User: I'd like to learn what makes a binder better against one target, a cupin type-2 domain-containing protein from unclassified Candidatus Rokubacteria. The starting binder is an antibody Fv.
Target: MKGVDIKVMSTIELAPDMPGHQLRIRTITFEPGGKVGVHSHKDRPAFAYIREGMLTELRDGGYVKQYKPGDVLTESRDVTHSAENRGKSKLVIVGVDVIKKP
Starting design: VH: EVQLVESGGGLVQPGGSLRLSCAASGFTVSNKAMSWVRQAPGKGLEWVSLIQKGGNTIYADSVKGRFIISRDNSKNTLYLQMNSLRAEDTAVYYCARLKLPYYFDVWGQGTTVTVSS VL: DIQLTQSPSFLSASVGDRVTITCRASQGGTLDVAWYQQKPGKAPKLLIYGNDKLASGVPSRFSGSGSGTEFKLTISSLQPEDFATYYCQQFDLNGRSTFGQGTRLEIK

Co-folded model of the target and the binder:
């Protein structure tokens, strides 16, 4: 990941219902030109709320979409995509995901 | 093994029609974005059309209104219906699979279309 | 509309040379560039995707670089099998694709 800073804000343990898993909320900040390469949400369903700036998403299947402040990306288990800041100012996202603990 | 095989090329008069086929194996064509790319004799590559996973279509300006990209999921086959053909449509036509971050990872061998009086 | 202009259009070089082909986009804000090699009578073959990522099975003498509006394909030590035509390719934000006009590389 280039030009991307991630801060974990909080987690919730999901045991006993989902042992070994957490619900996590993060702030993800992209400098201009920052990007997260192609990745799958198969094992990590998520939402991404755009707080500031504009996000450009490339989805598997040929879709390009831009998201503005107030928009939400729904990153269900069938999503494979990349994300980048193609703007001139920083992009700030609040991300919530279900993760498998290390 | 992933393969794409084009067919349906041939000689056709200006104003005529022709349908190209691209049979896919090793993957399900409806799960991917698929594209047609052509190459006129002695010339470079020219993107023609794309069909998205959800069925939406996008065309180059040079073919919009004359060409129709489609697929038949039961046959795992991509099509290009070419209508109102012109001499400048003479080319080898390739089908190609789109992969992230948006490049063509698998190409067919091509099928030749010649539009001539 | 995005236009990709390659330079040079034609290049003559010797085995062992370092060659660089440039692809310039007419505007910024475009997506990543891919590079393809094509030999006469054959389909294009992917070399580089994502500006700088080497495709599987492609020799390490090939590399890609660039950002913004200028992208480069470099062959660090030219081999006899590298004589071909090279194309850059990019998608725009509307999902349309564009190829450069091509660079024909010949051996001296």
């Amino acid at each position: 990941m280039k030009g991307v800073d991630i801060k974990v804000m909080s987690t919730i343990e999901l045991a006993p219902d989902m042992p070994g898993h957490q619900l996590r909320i993060r702030t993800i900040t992209f400098e201009p030109g920052g990007k997260v390469g192609v990745h799958s949400h198969k094992d990590r369903p998520a939402f991404a709320y755009i707080r500031e700036g504009m996000l450009t998403e490339l989805r598997d299947g040929g879709y390009v979409k831009q998201y503005k402040p107030g928009d939400v990306l729904t990153e269900s288990r069938d999503v494979t995509h990349s994300a980048e800041n193609r703007g001139k100012s920083k992009l700030v996202i609040v991300g919530v995901d279900v993760i498998k603990k290390p | 093994e992933v393969q794409l095989v084009e067919s349906g090329g041939g000689l056709v008069q200006p104003g005529g029609s022709l349908r190209l086929s691209c049979a896919a194996s090793g993957f399900t064509v409806s799960n991917k974005a698929m594209s047609w790319v052509r190459q006129a004799p002695g010339k470079g590559l020219e993107w023609v059309s794309l069909i998205q996973k959800g069925g939406n279509t996008i065309y180059a300006d040079s073919v919009k209104g004359r060409f129709i990209i489609s697929r038949d999921n039961s046959k795992n086959t991509l099509y290009l219906q070419m209508n109102s053909l012109r001499a400048e449509d003479t080319a080898v036509y390739y089908c190609a699979r789109l992969k992230l971050p948006y490049y063509f990872d698998v190409w067919g061998q091509g099928t030749t279309v010649t539009v001539s009086s | 509309d995005i236009q990709l202009t390659q330079s040079p259009s034609f290049l003559s070089a010797s085995v062992g040379d370092r060659v660089t082909i440039t692809c310039r986009a007419s505007q910024g804000g475009t997506l990543d560039v891919a590079w393809y090699q094509q030999k006469p009578g054959k389909a294009p073959k992917l070399l580089i995707y994502g500006n700088d990522k080497l495709a599987s099975g492609v020799p390490s003498r090939f590399s890609g670089s660039g950002s913004g509006t200028e992208f480069k394909l470099t062959i660090s030590s030219l081999q006899p099998e590298d004589f071909a035509t090279y194309y850059c390719q990019q998608f725009d934000l509307n999902g349309r694709s564009t190829f450069g006009q091509g660079t024909r590389l010949e051996i001296k």
How does it sit?

Advisor: Numbering runs sequentially along each chain, with H: and L: marking the binder's heavy and light chains. The heavy chain covers the target's Asp60-Gly61-Gly62 turn and the strands beside it. H:Leu100 nestles among target Val38, Leu58, Arg59, Asp60, Thr80 and His81, while H:Tyr102 lies on Leu58, Gly62 and Val64 and hydrogen-bonds to the backbone of Arg59 and Tyr63. H:Gln52 reaches the backbone of Gly62, and H:Lys32 pairs with Asp60. On the light chain, L:Asp32 forms a salt bridge with target Lys35, close to the like-charged Glu84, and L:Leu31 touches Leu58 and Arg86. The structures are models, and whether a mutation strengthens, weakens or preserves binding is likewise computed, not measured.

User: Trial 1 is L:L31I, in CDR-L1. What happens?

Advisor: Predicted binding is essentially unchanged, so the starting design stays the running best. L:Leu31 touches target Leu58 and Arg86; L:Ile31 keeps Leu58 but loses Arg86, while H:Tyr102 gains contact with Tyr63. Probably one compact, greasy side chain substitutes for another here.

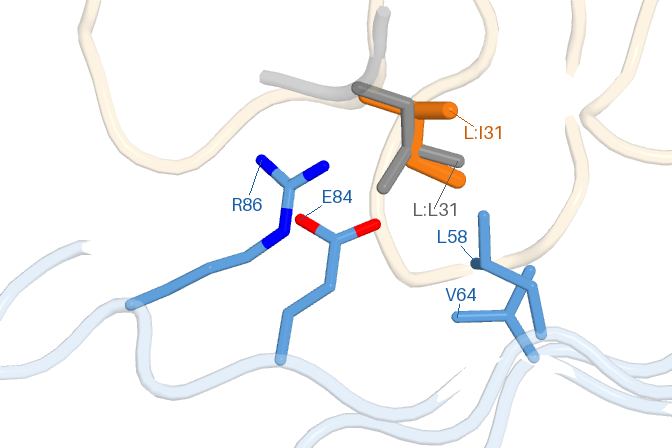
L:L31I beside target Leu58, Val64, Glu84 and Arg86, with the old side chain gray, the new one orange and the target's residues blue. Only one of the repeated predictions is pictured each time, with dashes for its possible hydrogen bonds; the description keeps to bonds found in a majority of the models.

User: Trial 2 is H:Q52M, in CDR-H2. How does it fare?

Advisor: Predicted binding is far weaker, and the running best stands. H:Gln52 hydrogen-bonds to the backbone of target Gly62 and rests on Gly62 and Tyr63. The variant's pose is too uncertain to give contacts for H:Met52. Methionine is similar in length but lacks the amide, so the lost hydrogen bond is a likely reason.

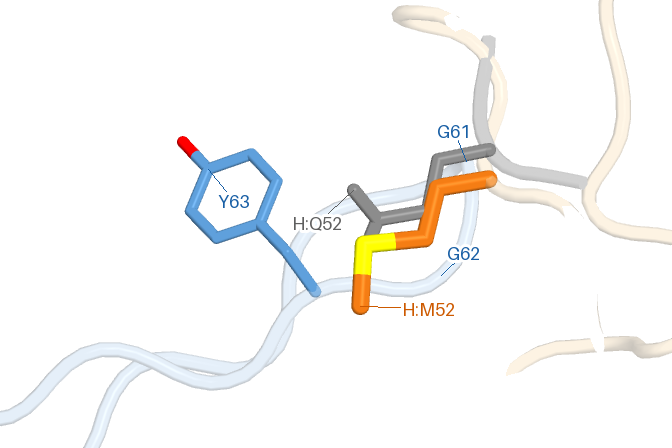
H:Q52M beside target Gly61, Gly62 and Tyr63.

User: Trial 3 combines H:Q52S + L:G29Q + L:L93T. And this one?

Advisor: The modelled interface deteriorates badly, so nothing carries forward. Before the change, H:Gln52 holds target Gly62, the backbone of L:Gly29 hydrogen-bonds to Arg86, and L:Leu93 lies against Val64. No reliable new pose replaces that picture. Serine may be too short to do glutamine's job, but three mutations together cannot show which one does the damage.

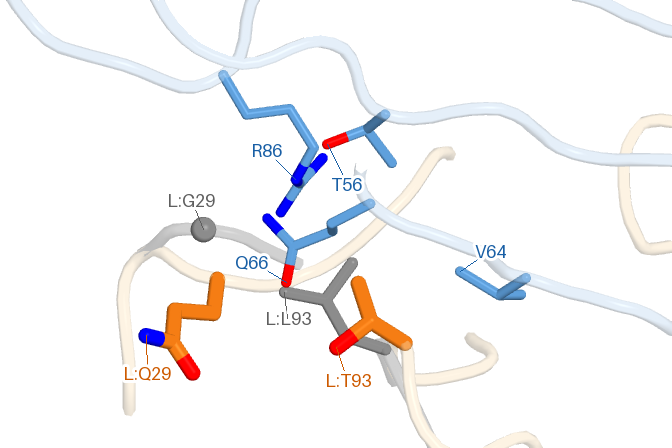
L:L93T and L:G29Q, laid onto the earlier design's pose, near target Thr56, Val64, Gln66 and Arg86.

User: Trial 4 returns to CDR-L1 with L:L31Q. What does that do?

Advisor: Predicted binding is far weaker, and the running best is kept. L:Leu31 offers a greasy surface to target Leu58 and also touches Arg86. Glutamine is about as long but polar, which probably suits Leu58 poorly. The model is too unsure of this variant to show where L:Gln31 goes.

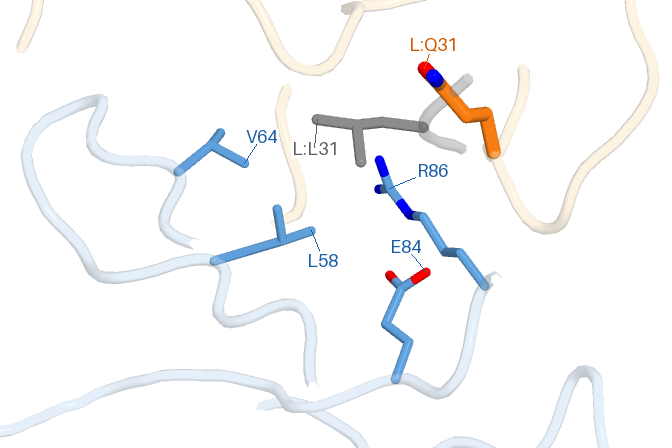
L:L31Q beside target Leu58, Val64, Glu84 and Arg86.

User: Trial 5 puts an aromatic at the same place: L:L31Y. Does the interface accept it?

Advisor: No, the modelled interface again deteriorates severely, and the running best is unchanged. L:Leu31 still sets the comparison, with its contacts to target Leu58 and Arg86, and L:Tyr31 cannot be placed with confidence. Since isoleucine is tolerated here, tyrosine's extra bulk may be the problem.

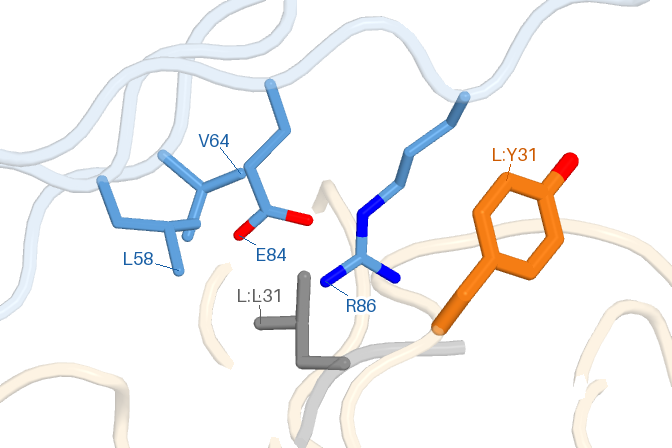
L:L31Y beside target Leu58, Val64, Glu84 and Arg86.

User: Trial 6 is H:G55A + H:L100Y + L:D32Y. What follows?

Advisor: Far weaker predicted binding follows, and none of the three is kept. H:Gly55 only grazes target Tyr63, but H:Leu100 fills a six-residue patch from Val38 to His81, and L:Asp32 pairs with Lys35. Replacing that aspartate removes a charge that suits lysine, a plausible contributor. The pose is unreliable and the mutations came together, so the blame cannot be divided.

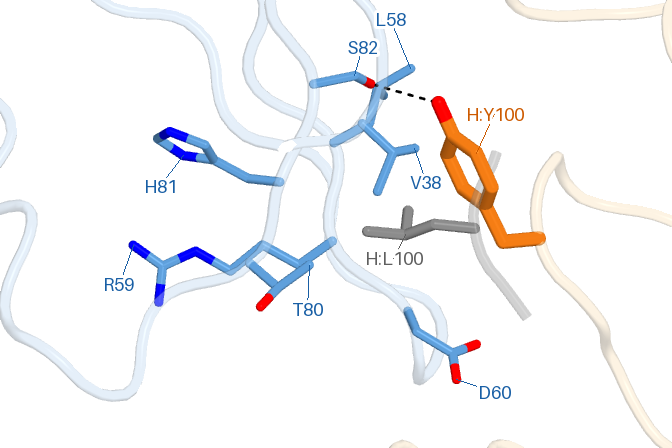
H:L100Y beside target Val38, Leu58, Arg59, Asp60, Thr80, His81 and Ser82.

User: Trial 7 stays in CDR-L3: L:F91L + L:L93I + L:S97M. What is the result?

Advisor: Predicted binding is weaker, though the drop is smaller than in trial 6. The running best remains. Only L:Leu93 has a steady contact beforehand, with target Val64; L:Phe91 and L:Ser97 have none. With no dependable pose for the variant, the contacts do not explain the loss.

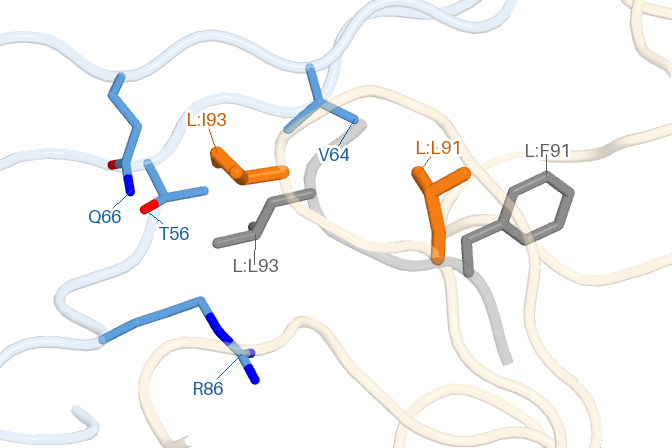
L:L93I and L:F91L near target Thr56, Val64, Gln66 and Arg86.

User: Trial 8 is H:A33S + H:L98T + L:G29A. How does that compare?

Advisor: It compares very poorly: predicted binding is far weaker, and the running best holds. H:Ala33 sits against target Gly61, H:Leu98 just reaches Gly62, and L:Gly29 gives Arg86 a backbone hydrogen bond. These are small changes in size, yet no trustworthy pose emerges. The old contacts alone do not say which mutation matters.

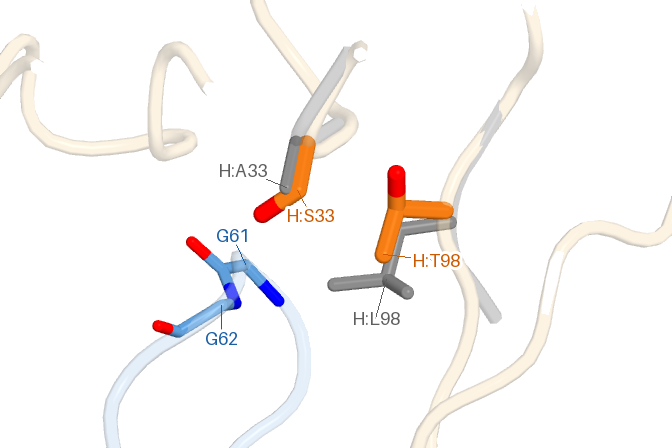
H:A33S and H:L98T, laid onto the earlier design's pose, near target Gly61 and Gly62.

User: Trial 9 joins H:L98F + H:Y102D + L:T30K. What do the predictions say?

Advisor: They say the interface deteriorates sharply, so the running best is untouched. H:Tyr102 covers target Leu58, Gly62 and Val64 and hydrogen-bonds to the backbone of Arg59 and Tyr63, while L:Thr30 uses its own backbone to reach Arg86. A small, charged aspartate is probably a poor partner for Leu58 and Val64. Still, the variant's pose is unclear, and the trio cannot be separated.

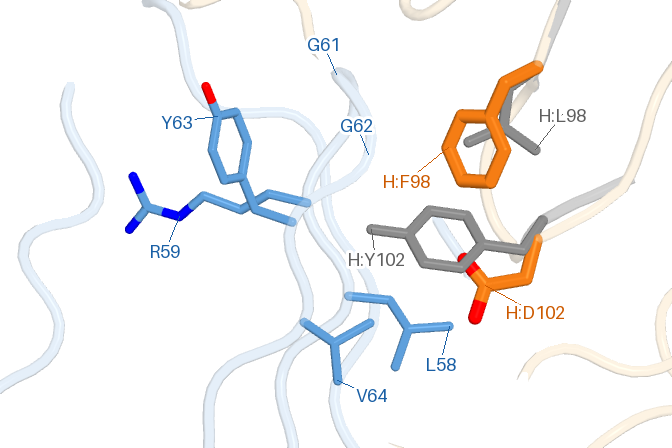
H:Y102D and H:L98F, laid onto the earlier design's pose, near target Leu58, Arg59, Gly61, Gly62, Tyr63 and Val64.

User: Trial 10 is H:L98F + H:L100K + H:Y102S, all in CDR-H3. What now?

Advisor: Predicted binding is again far weaker, and nothing is carried forward. H:Leu100 and H:Tyr102 together cover much of the target's Leu58 region. Lysine and serine would give up most of that greasy surface, a likely cause, although H:L98F changes at the same time and the model finds no firm pose.

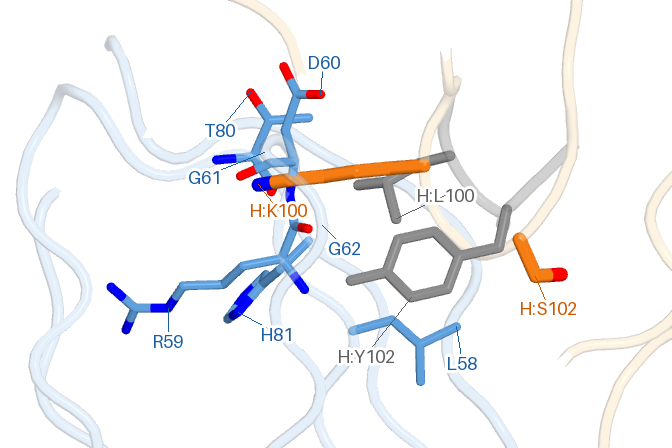
H:L100K and H:Y102S, laid onto the earlier design's pose, near target Leu58, Arg59, Asp60, Gly61, Gly62, Thr80 and His81.

User: Trial 11 changes one residue, H:Y102F. What does losing the hydroxyl do?

Advisor: Predicted binding is stronger, and H:Y102F becomes part of the running best. H:Tyr102's hydrogen bonds to the backbone of target Arg59 and Tyr63 disappear, but H:Phe102 keeps Leu58, Gly62 and Val64 and adds Tyr63. L:Asp32 also gains a salt bridge with Arg86. A plain aromatic ring probably suits this largely greasy patch better than one carrying a polar group.

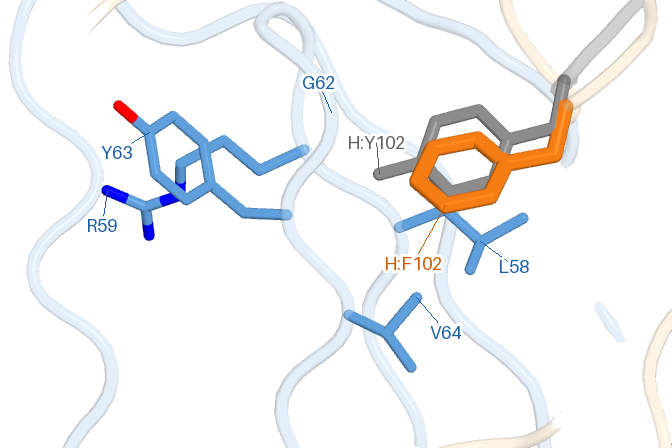
H:Y102F beside target Leu58, Arg59, Gly62, Tyr63 and Val64.

User: Trial 12, on that new running best, is H:L100M. How does methionine do?

Advisor: Predicted binding is weaker, so H:Leu100 stays. H:Met100 keeps target Val38, Leu58, Arg59, Asp60 and His81 but loses Thr80, and the salt bridge between L:Asp32 and Arg86 goes too. Leucine's compact, branched shape may simply fill this spot better.

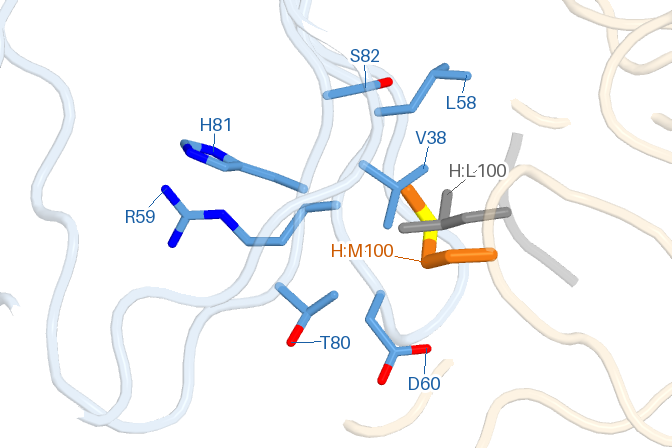
H:L100M beside target Val38, Leu58, Arg59, Asp60, Thr80, His81 and Ser82.

User: Trial 13 is H:A33V + H:L100F + L:D32L. What is the outcome?

Advisor: The modelled interface deteriorates, and the running best is unchanged. H:Phe100 touches the same six target residues as leucine, and H:Val33 sits on Gly61. However, L:Leu32 gives up the salt bridges to Lys35 and Arg86, and H:Phe102 loses Tyr63. The lost charge pairing is a reasonable suspect, not a proven one, because the mutations came together.

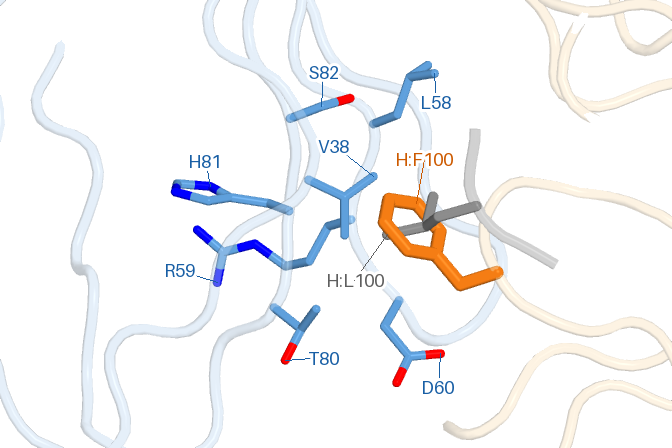
H:L100F beside target Val38, Leu58, Arg59, Asp60, Thr80, His81 and Ser82.

User: Trial 14 is L:G50A, in CDR-L2. Does it matter?

Advisor: Hardly: predicted binding is about the same, and L:Gly50 is retained. Neither glycine nor alanine has a steady target contact in these models, which fits the flat result.

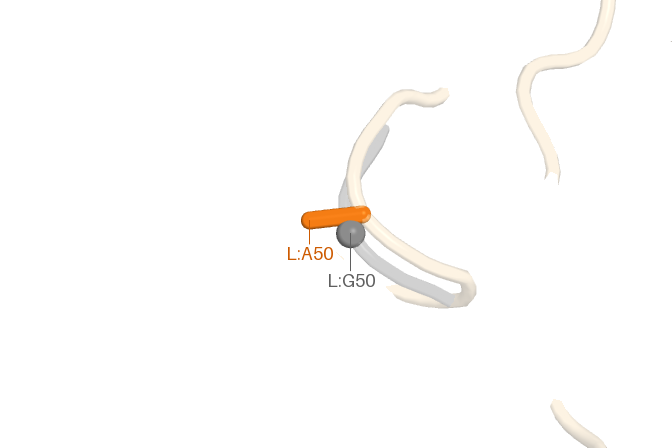
L:G50A, with no target residue close enough to be drawn.

User: Trial 15 is L:G29F + L:N51D + L:L93T, across three light-chain loops. What happens?

Advisor: Predicted binding is stronger, and all three mutations join the running best. L:Gly29 only grazed target Arg86, whereas L:Phe29 spreads over Pro32, Gly33, Arg86, Gly87 and Lys88. L:Asp51 forms a salt bridge with Lys35, which L:Asn51 only brushed. L:Thr93 trades loose contacts with Thr56, Val64 and Gln66 for a hydrogen bond to Gln66.

The loop also resettles. L:Leu31 leaves Leu58 for Gly33 and Glu84, and its backbone takes over the hydrogen bond to Arg86 from L:Thr30. L:Asp32 loses Arg86. The added aromatic surface and charge pairing probably outweigh these losses, but the gain belongs to the set.

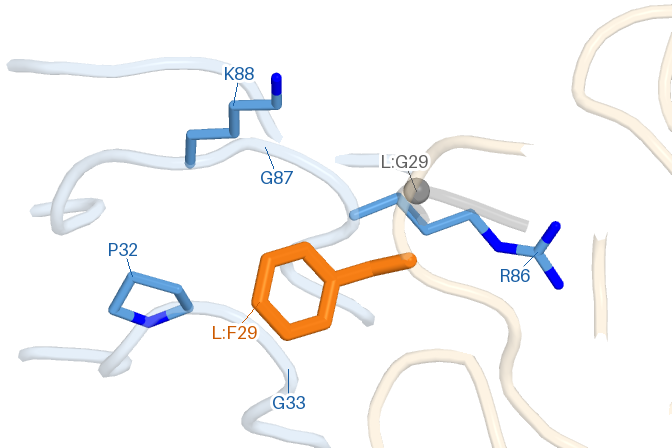
L:G29F, with the old binder laid onto the new pose, near target Pro32, Gly33, Arg86, Gly87 and Lys88.

User: Trial 16 tests H:Q52S alone on this improved design. What does it show?

Advisor: Predicted binding is far weaker, so H:Gln52 stays. It still hydrogen-bonds to the backbone of target Gly62 and lies on Gly62 and Tyr63, while H:Ser52 has no dependable pose. Serine is polar but short, so it probably cannot span the same distance. Here the loss follows from this mutation alone, which trial 3 could not show.

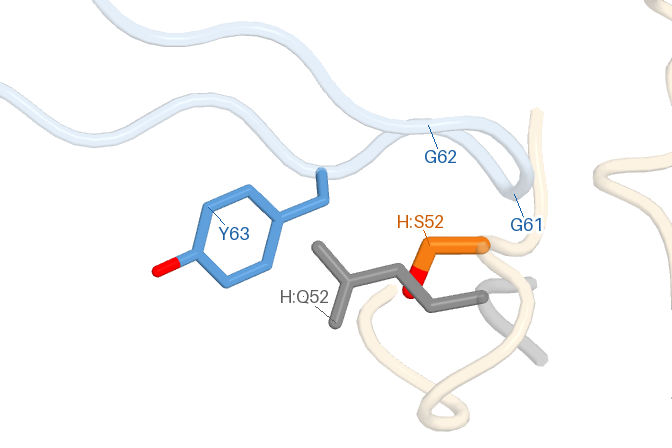
H:Q52S beside target Gly61, Gly62 and Tyr63.

User: Which design ends up best?

Advisor: The one from trial 15, which carries H:Y102F + L:G29F + L:N51D + L:L93T. Its predicted binding is far stronger than the starting design's, though the model is only moderately confident in the interface.
Final design: VH: EVQLVESGGGLVQPGGSLRLSCAASGFTVSNKAMSWVRQAPGKGLEWVSLIQKGGNTIYADSVKGRFIISRDNSKNTLYLQMNSLRAEDTAVYYCARLKLPFYFDVWGQGTTVTVSS VL: DIQLTQSPSFLSASVGDRVTITCRASQGFTLDVAWYQQKPGKAPKLLIYGDDKLASGVPSRFSGSGSGTEFKLTISSLQPEDFATYYCQQFDTNGRSTFGQGTRLEIK

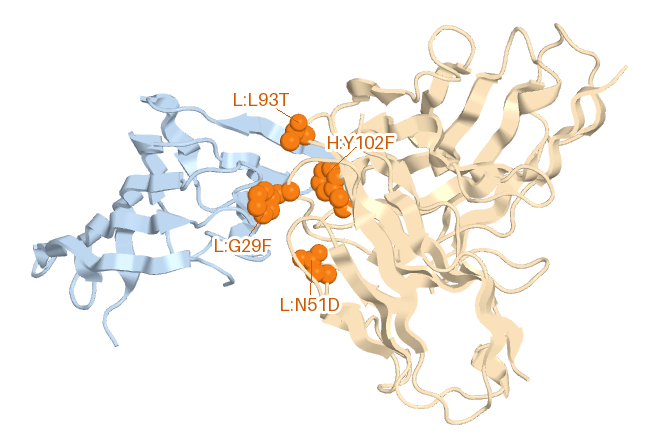
The whole final complex, with the target pale blue, the binder pale orange and the side chains that differ from the start shown as orange spheres.

User: So what does this target want from a binder?

Advisor: On the heavy chain, the predictions favor glutamine at H:52, long enough and polar enough to reach the backbone of target Gly62; methionine and serine each fail alone. H:100 favors leucine: methionine alone is weaker, and the sets containing tyrosine, lysine or phenylalanine also lose. H:102 favors phenylalanine over tyrosine, against Leu58, Gly62, Tyr63 and Val64. Aspartate and serine there appear only in losing sets.

On the light chain, negative charge suits target Lys35, through L:Asp32 and, in the final model, L:Asp51. Both sets that replace L:Asp32 lose. L:Phe29 offers broad contact around Arg86, and L:Thr93 meets Gln66, but their separate worth is unknown; L:Thr93 also appears in a losing set. L:31 favors a compact, greasy residue, since isoleucine matches leucine while glutamine and tyrosine fail. That was tested before the loop resettled, so it may not hold unchanged in the final design.

The predictions therefore advise against shortening or greasing H:52, putting polar or charged groups against the Leu58 patch, or giving up the negative charge facing Lys35.